# Fitting a nanobody to a Marinobacter PAS domain

An arginine stands on a strand of the target, two places along the chain from a glutamate, offering both a positive charge and a long hydrocarbon stem. It belongs to a largely polar site on a PAS domain-containing protein from Marinobacter.

Target sequence: MQLLQQKDFKALVDNHPRAIMLSTTEPRIAYVNRMFRAVTGYQADEVLGEAPSLLSSGMHSSEFYQAMWDSIDHQGRWEGLIWNRRKNGETYPQWLTIYPVEHDDRRFYAGVFMDVGDITAGDERLASLAYYDPLTELPNRSLF

Starting nanobody: EVQLVESGGGLVQAGGSLRLSCVASGIDIGLNNMAWYRQPPGNERDWVATILRKGTAYADSVKGRFTVSRDNAKNTLYLQMNSLEPEDTATYYCWDGDLGIWGQGTLVTVSS

In silico complex, binder last:
């Protein structure tokens, strides 16, 4: 008797408390979970096959994205604050972690994020912000 | 050299219409995620409309009045603006989200 099946792992990801997006290397969105849909306002059929840039607010420079991808390539991940846009046009800050996943000679990227725009959030969010470097663009992966 | 060039801006009376064009060169825009943004004088750049592979989305302030479209044969993104209001006065920018590039902008002035 198998304890868990493949569909059980898919259900676990879909019920994850953080938003999750999986992207091919082209890049094209291949999967989004329930929390992704709740945070962004997009349904899966609206974003599958689209580039992740559809979430962009347009507020970040090309240098910002170059540094992000340099970190992924050099350190195997990027984590930080990014300003994105919901389907309804609202700009919001999200705390985003990006890392590559390799499976069966295939490579794709996972983006895992939470909406951090709620300034009335409990003390845990305020404590977390106070724990980070006073420059809110944490983490500082390079002093340079 | 890859460029996006907007045109079609100008002075128009309230209630009028304008069609903006964004011609791409050096690339084929294909089905890229593309958008229009606008920057009112002295204000931040605001999102206006997005065209995706399978759909479009609009800011609430322009829904029903503006229509984004593209003509791949002409490698051009369009913004049809109807029922213009003075609040629509801005420099309008074309953005290709797949490439991360901006056009230089075209000024639209709506007089009352």
């Amino acid at each position: 008797m198998q304890l868990l099946q493949q569909k059980d792992f898919k259900a676990l990801v879909d019920n994850h408390p953080r938003a999750i997006m999986l992207s091919t290397t082209e890049p094209r969105i291949a999967y989004v979970n329930r929390m992704f849909r709740a945070v962004t306002g997009y349904q899966a059929d609206e974003v599958l096959g689209e580039a992740p840039s559809l979430l962009s607010s347009g507020m970040h420079s090309s240098e910002f994205y170059q540094a992000m991808w340099d970190s992924i390539d050099h350190q195997g991940r990027w984590e930080g604050l990014i300003w994105n846009r919901r389907k309804n046009g609202e700009t919001y800050p999200q705390w985003l972690t990006i890392y590559p996943v390799e499976h069966d000679d295939r490579r794709f990227y996972a983006g895992v994020f939470m909406d951090v725009g709620d300034i009335t959030a409990g003390d845990e969010r305020l404590a977390s912000l106070a724990y980070y470097d006073p420059l809110t663009e944490l983490p500082n992966r390079s002093l340079f | 050299e890859v460029q996006l060039v907007e045109s079609g801006g100008g002075l128009v009376q309230a209630g009028g219409s304008l069609r903006l064009s964004c011609v791409a060169s050096g690339i084929d825009i294909g089905l890229n995620n593309m958008a229009w943004y606008r920057q009112p004088p002295g204000n931040e750049r605001d999102w206006v409309a997005t065209i995706l592979r399978k759909g479009t989305a609009y800011a609430d302030s322009v829904k029903g009045r503006f229509t984004v479209s593209r003509d791949n044969a002409k490698n051009t993104l369009y913004l049809q603006m109807n029922s213009l209001e003075p609040e629509d006065t801005a420099t309008y920018y074309c953005w290709d989200g797949d490439l991360g590039i901006w056009g230089q902008g075209t000024l639209v002035t709506v007089s009352s």

All structures and outcomes here are computed, with each effect reflecting how a model rates the predicted interface rather than any measurement. Numbering runs sequentially along each chain and follows no antibody scheme.

At the start, the binder's CDR1 and CDR2 loops meet target Leu54 through Asn33 and Leu52, while its framework Trp47 rests against target Arg85 and Gly89. Each candidate is built from, and compared with, the incumbent, the leading design at that point.

## Candidate 1: D98F

The CDR3 replacement D98F strengthens the modelled interaction and is carried forward. The aspartate only grazes target Arg28, Ala51 and Ser53, whereas the phenylalanine lies against target Glu26 and Arg28. Charged side chains have nonpolar stems, and these plausibly give the ring a surface to cover.

Elsewhere, the backbone of binder Leu31 gains a hydrogen bond to target Arg28, and binder Lys54 loses its bonds to target Leu48 and Glu50.

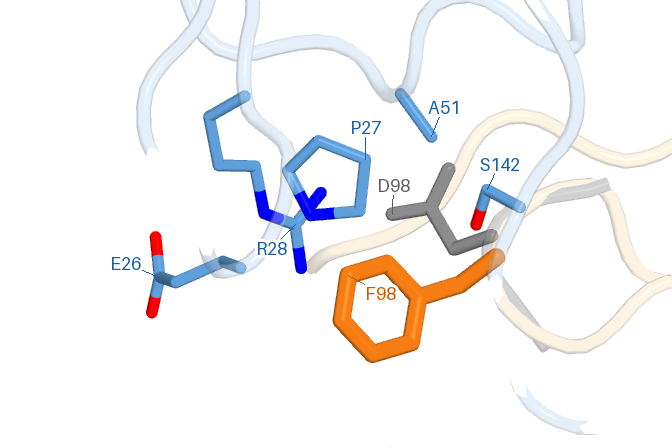
D98F near target Glu26, Pro27 and Arg28, with the old binder laid onto the new pose, the old side chain gray, the new one orange and target residues blue. In every panel, a dashed line is a polar contact in that particular model; only those that persist from model to model count as bonds in the text.

## Candidate 2: L52A, F98I and I101L

Combining L52A in CDR2 with F98I and I101L in CDR3 makes the design far less likely to bind, by the model. No reliable pose emerges. In the incumbent, Leu52 touches target Tyr42, Glu50 and Leu54, while binder Ile101 has no lasting partner. Trimming Leu52 and removing the Phe98 ring may both cost packing, but their effects cannot be separated.

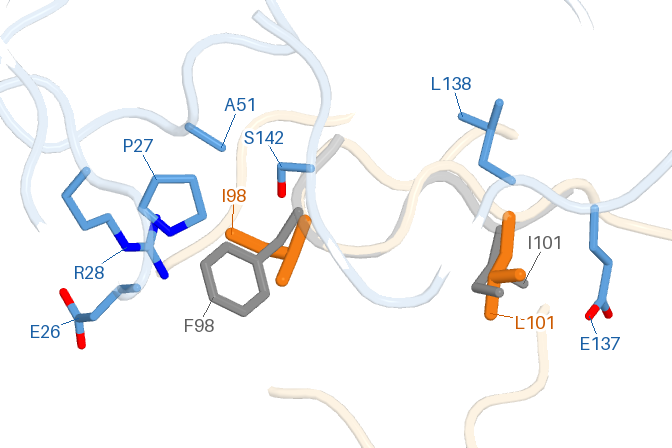
F98I and I101L overlaid on the earlier pose, with target residues including Glu26, Pro27 and Arg28.

## Candidate 3: L31A, L52R and F98H

With L31A in CDR1, L52R and F98H, the candidate comes out far behind in the prediction. The model cannot place it with confidence. Binder positions 52 and 98 both exchange nonpolar contact residues for more polar ones, which may be harder to bury. The change at binder position 31, next to target Arg28, could also contribute.

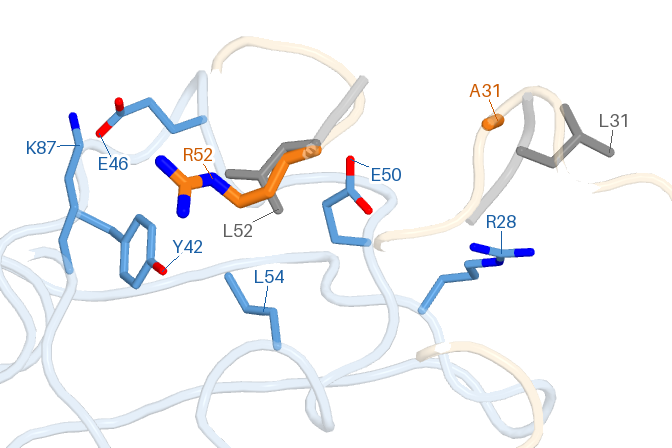
L52R and L31A overlaid on the earlier pose, with target residues including Arg28, Tyr42, Glu50 and Leu54.

## Candidate 4: L31N

The predicted effect of L31N is strongly negative, and the pose becomes uncertain. Binder Leu31 bonds to target Arg28 through its backbone, which asparagine could equally do, so the contacts do not explain the loss.

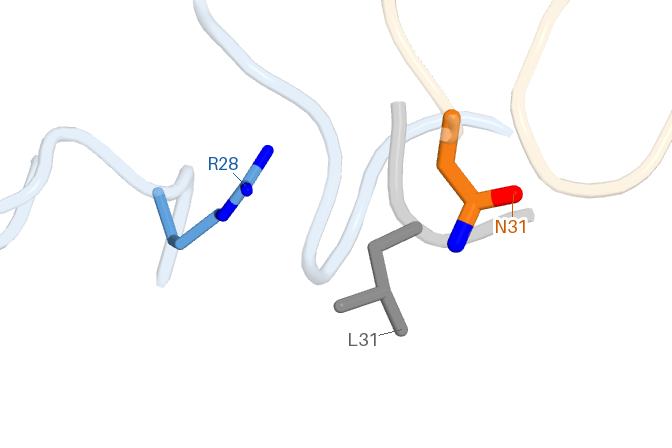
L31N beside target Arg28.

## Candidate 5: L99N

L99N, in CDR3, underperforms in silico. The leucine has no steady partner, and the asparagine merely brushes target Ser62, but the whole pose shifts. Binder Leu52 loses its packing with target Glu50, and binder Trp95 exchanges target Ser53 for Gly58. The cost may come from this rearrangement.

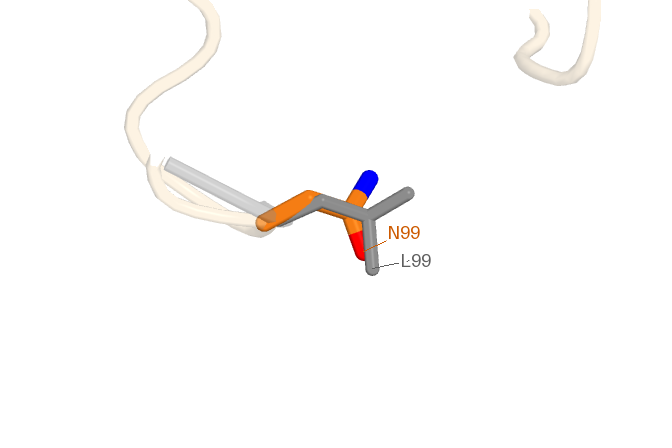
L99N, with the old binder laid onto the new pose and no target residue near enough to draw.

## Candidate 6: L52W, G97E and L99H

The modelled interaction gets much weaker with L52W, G97E and L99H, and no dependable complex is found. In the incumbent, Gly97 of CDR3 makes a backbone hydrogen bond to target Ser53. A glutamate could obstruct that approach, and a tryptophan at binder position 52 could crowd target Tyr42 and Leu54, though neither is tested alone.

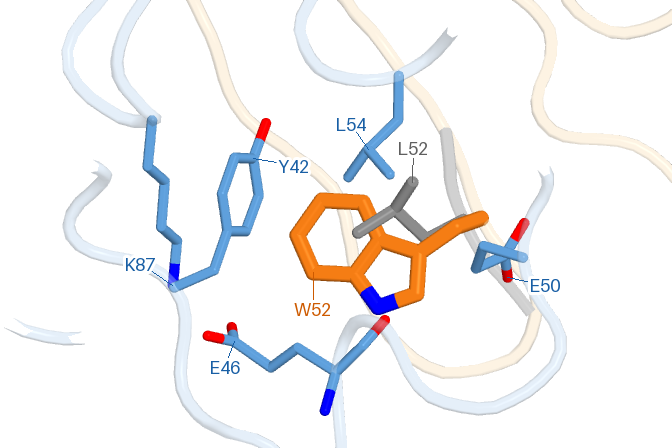
L52W overlaid on the earlier pose, among target Tyr42, Glu46, Glu50, Leu54 and Lys87.

## Candidate 7: L31Y

L31Y leaves the nanobody much less likely to bind, by the model. There is no trustworthy pose in which to check the backbone bond to target Arg28. A large aromatic residue fares poorly here, as the small amide does, so bulk alone is an inadequate explanation.

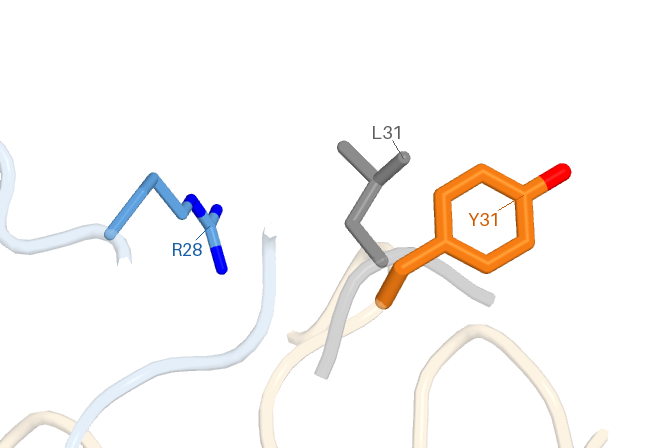
L31Y beside target Arg28.

## Candidate 8: Y58T

Y58T, in CDR2, comes out ahead in the prediction and joins D98F in the incumbent. The tyrosine only skims target Asn88, and the threonine is similarly marginal against target Lys87 and Asn88.

The clearer changes lie elsewhere. Binder Asp60 gains a backbone-to-backbone hydrogen bond with target Asn88, and binder Tyr37 bonds to the backbone of target Ser56, although binder Thr50 loses its bond to target Arg85. The smaller side chain may let the neighboring backbones settle together.

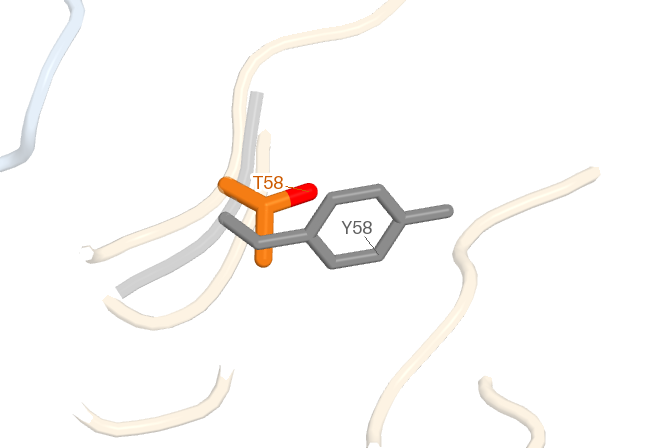
Y58T, with no target residue near enough to draw.

## Candidate 9: L52I

L52I underperforms by a wide margin in silico. The leucine sits against target Glu50 and Leu54, whereas its isomer yields no convincing pose. Isoleucine is similarly hydrophobic but branches closer to the backbone, which suggests that shape matters at this position.

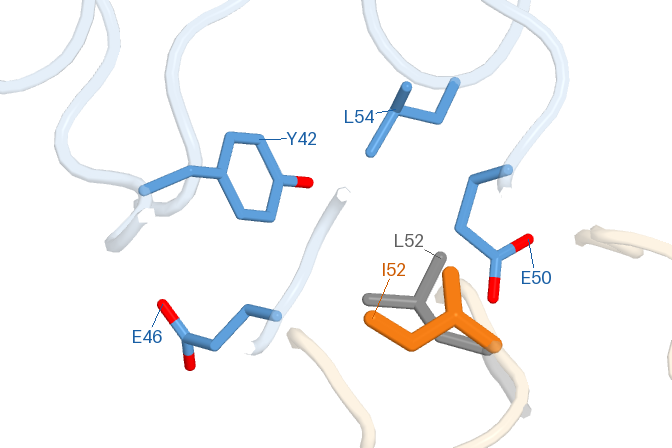
L52I overlaid on the earlier pose, among target Tyr42, Glu46, Glu50 and Leu54.

## Candidate 10: L31Q, N32A and G97A

Together, L31Q, N32A and G97A have a large negative predicted effect, leaving the binder's placement unresolved. In the incumbent, Asn32 of CDR1 hydrogen-bonds to target Arg28, which an alanine side chain cannot do. G97A also adds a methyl group near target Ser53. Any of the three replacements could be responsible.

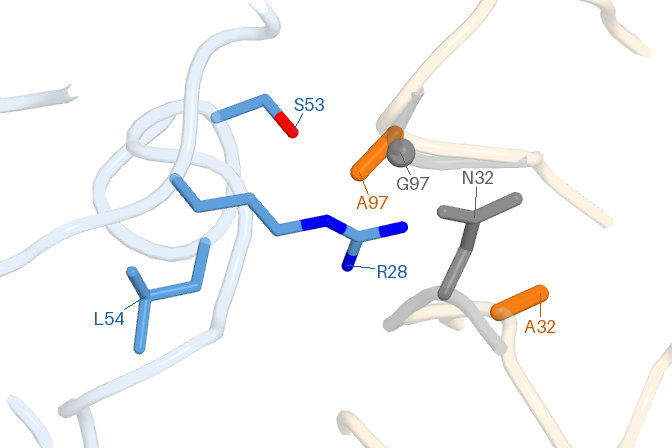
G97A and N32A overlaid on the earlier pose, with target Arg28, Ser53 and Leu54.

## Candidate 11: L99N

L99N, now on the incumbent carrying Y58T, falls far behind in the prediction. Again the asparagine only grazes target Ser62, and the pose moves. Binder Asn32 loses its bond to target Arg28, and binder Tyr37 switches from the backbone of target Ser56 to that of Ser57. Bonds regained with target Arg85 and Glu50 apparently do not compensate.

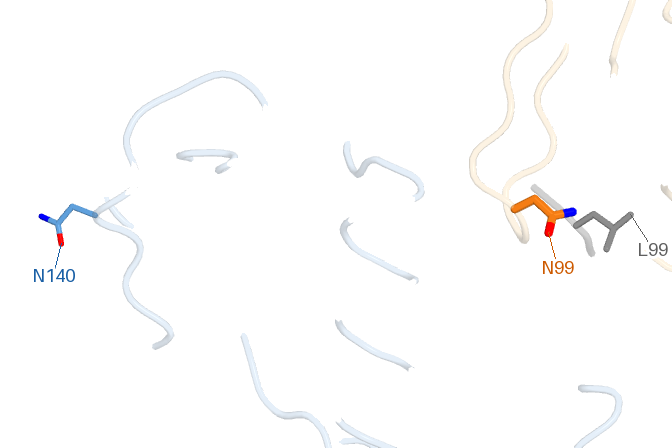
L99N with target Asn140.

## Candidate 12: L31I, N33Q and L52I

The model finds binding far less likely with L31I, N33Q and L52I, and offers no firm pose. Binder Asn33 bonds to the backbone of target Ala51 and touches target Leu54, an arrangement the longer glutamine might disturb. However, L52I is already very costly alone, so little can be inferred about its companions.

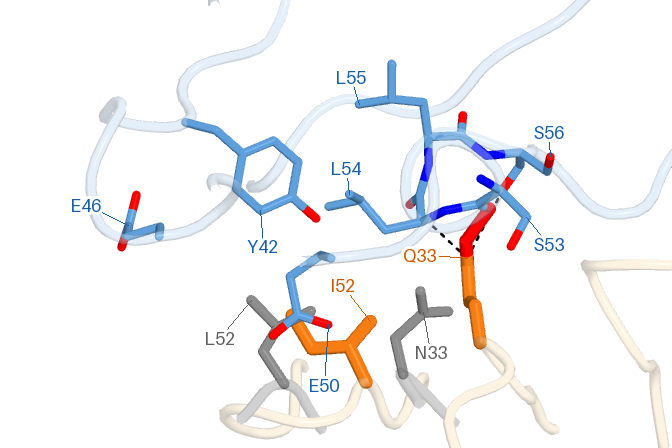
N33Q and L52I with target residues including Tyr42, Glu50, Ser53 and Leu54.

## Candidate 13: G97F

G97F greatly weakens the modelled interaction. Glycine brings the CDR3 backbone within hydrogen-bonding reach of target Ser53, while phenylalanine gives no credible complex. There may be too little room for a side chain, or the loop may need glycine's conformational freedom.

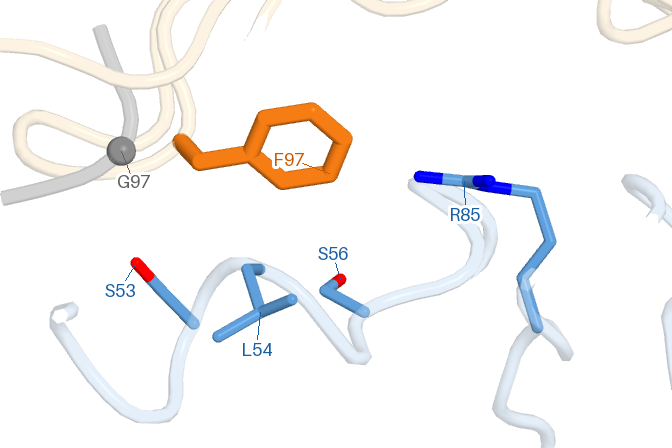
G97F with target Ser53, Leu54, Ser56 and Arg85.

## Candidate 14: L31N, G55S and L99N

The combination of L31N, G55S and L99N outperforms the incumbent in silico, and all three are kept. In CDR2, Gly55 has no steady contact, but Ser55 nestles against target Glu46 and hydrogen-bonds to it, a natural pairing of hydroxyl and carboxylate. Binder Asn31 keeps the backbone bond to target Arg28, and binder Asn99 has no lasting partner.

Binder Asn33 moves its hydrogen bond from target Ala51 to Ser53, and binder Leu52 regains target Tyr42, while bonds from binder Asn32 and Tyr37 are lost. Since L31N and L99N each lose on their own, Ser55 is a tempting explanation, but no candidate isolates it and the gain belongs to the set.

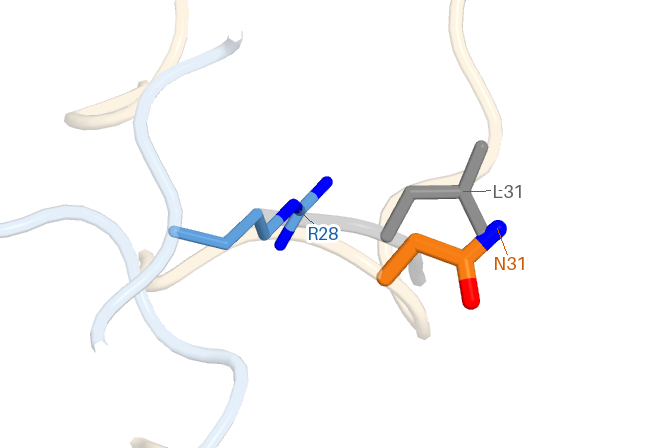
L31N beside target Arg28.

## Candidate 15: G97T

For G97T, the predicted effect is sharply negative. The threonine touches target Ser53 and hydrogen-bonds to it, replacing glycine's backbone bond. However, binder Trp95 loses its packing with that serine, and binder Phe98 comes away from target Glu26 and Arg28. The local contact seems to be made at its neighbors' expense.

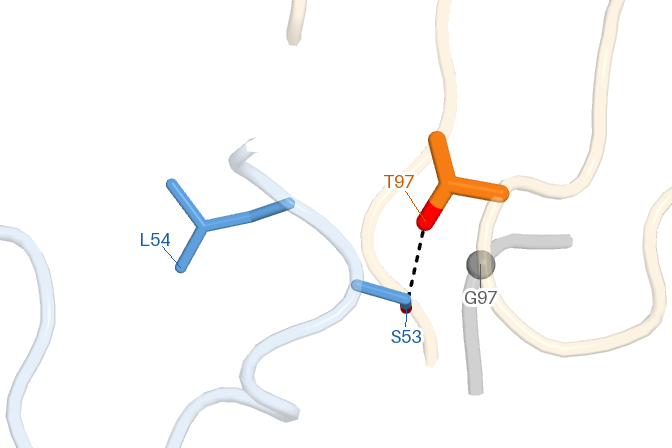
G97T with target Ser53 and Leu54.

## Candidate 16: G97L

G97L comes out far behind in the prediction, without a reliable pose. Like phenylalanine and threonine, leucine adds bulk where the binder backbone approaches target Ser53, again suggesting a need for glycine.

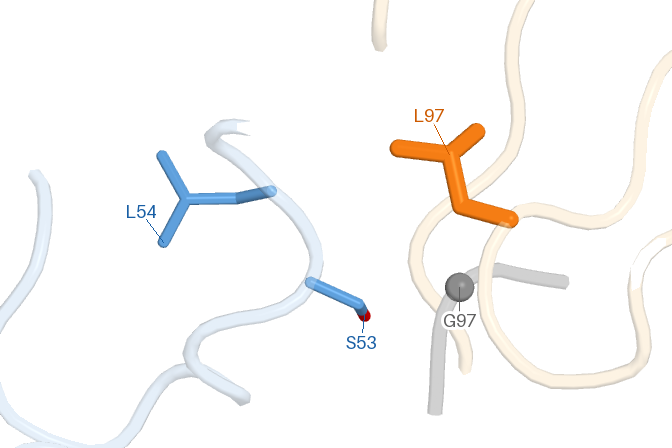
G97L with target Ser53 and Leu54.

## What the target wants from a binder

Candidate 14 is the best design overall. It carries L31N, G55S, Y58T, D98F and L99N, has a confidently modelled interface, and is predicted to be far more likely to bind than the starting nanobody.

Final sequence: EVQLVESGGGLVQAGGSLRLSCVASGIDIGNNNMAWYRQPPGNERDWVATILRKSTATADSVKGRFTVSRDNAKNTLYLQMNSLEPEDTATYYCWDGFNGIWGQGTLVTVSS

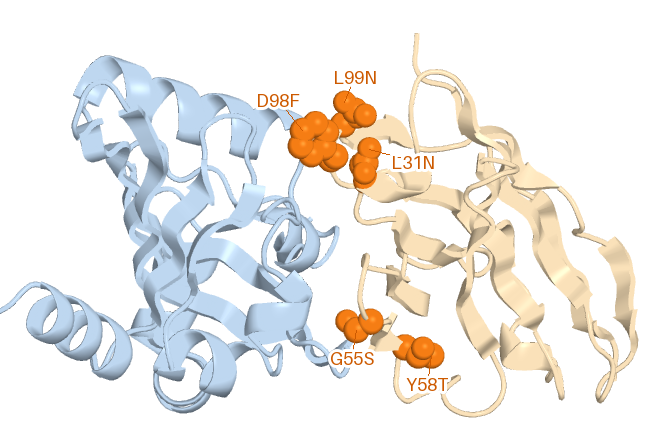
The final complex, with the target pale blue, the binder pale orange and side chains that differ from the start as orange spheres.

In CDR3, the predictions favor an aromatic ring at position 98, spread over target Glu26, Pro27, Arg28 and Ala51, and glycine at 97, whose backbone bonds to target Ser53 beside binder Trp95. In CDR2, they favor leucine at 52 against target Tyr42 and Glu50, and threonine over tyrosine at 58. A small hydrogen-bond donor at binder position 55 appears to suit target Glu46, though it is supported only in combination.

Around these positions, binder Arg53 forms a salt bridge with target Glu50, binder Asn33 engages target Ser53 and Leu54, and the backbone of binder Asn31 holds target Arg28. Framework Tyr37 covers target Gly58, and framework Trp47 covers target Arg85 and Gly89.

The predictions argue against adding a side chain at binder position 97 or exchanging Leu52, even for its isomer. They also disfavor the lone replacements tried at binder positions 31 and 99, where the outcome with asparagine depends on what changes alongside it.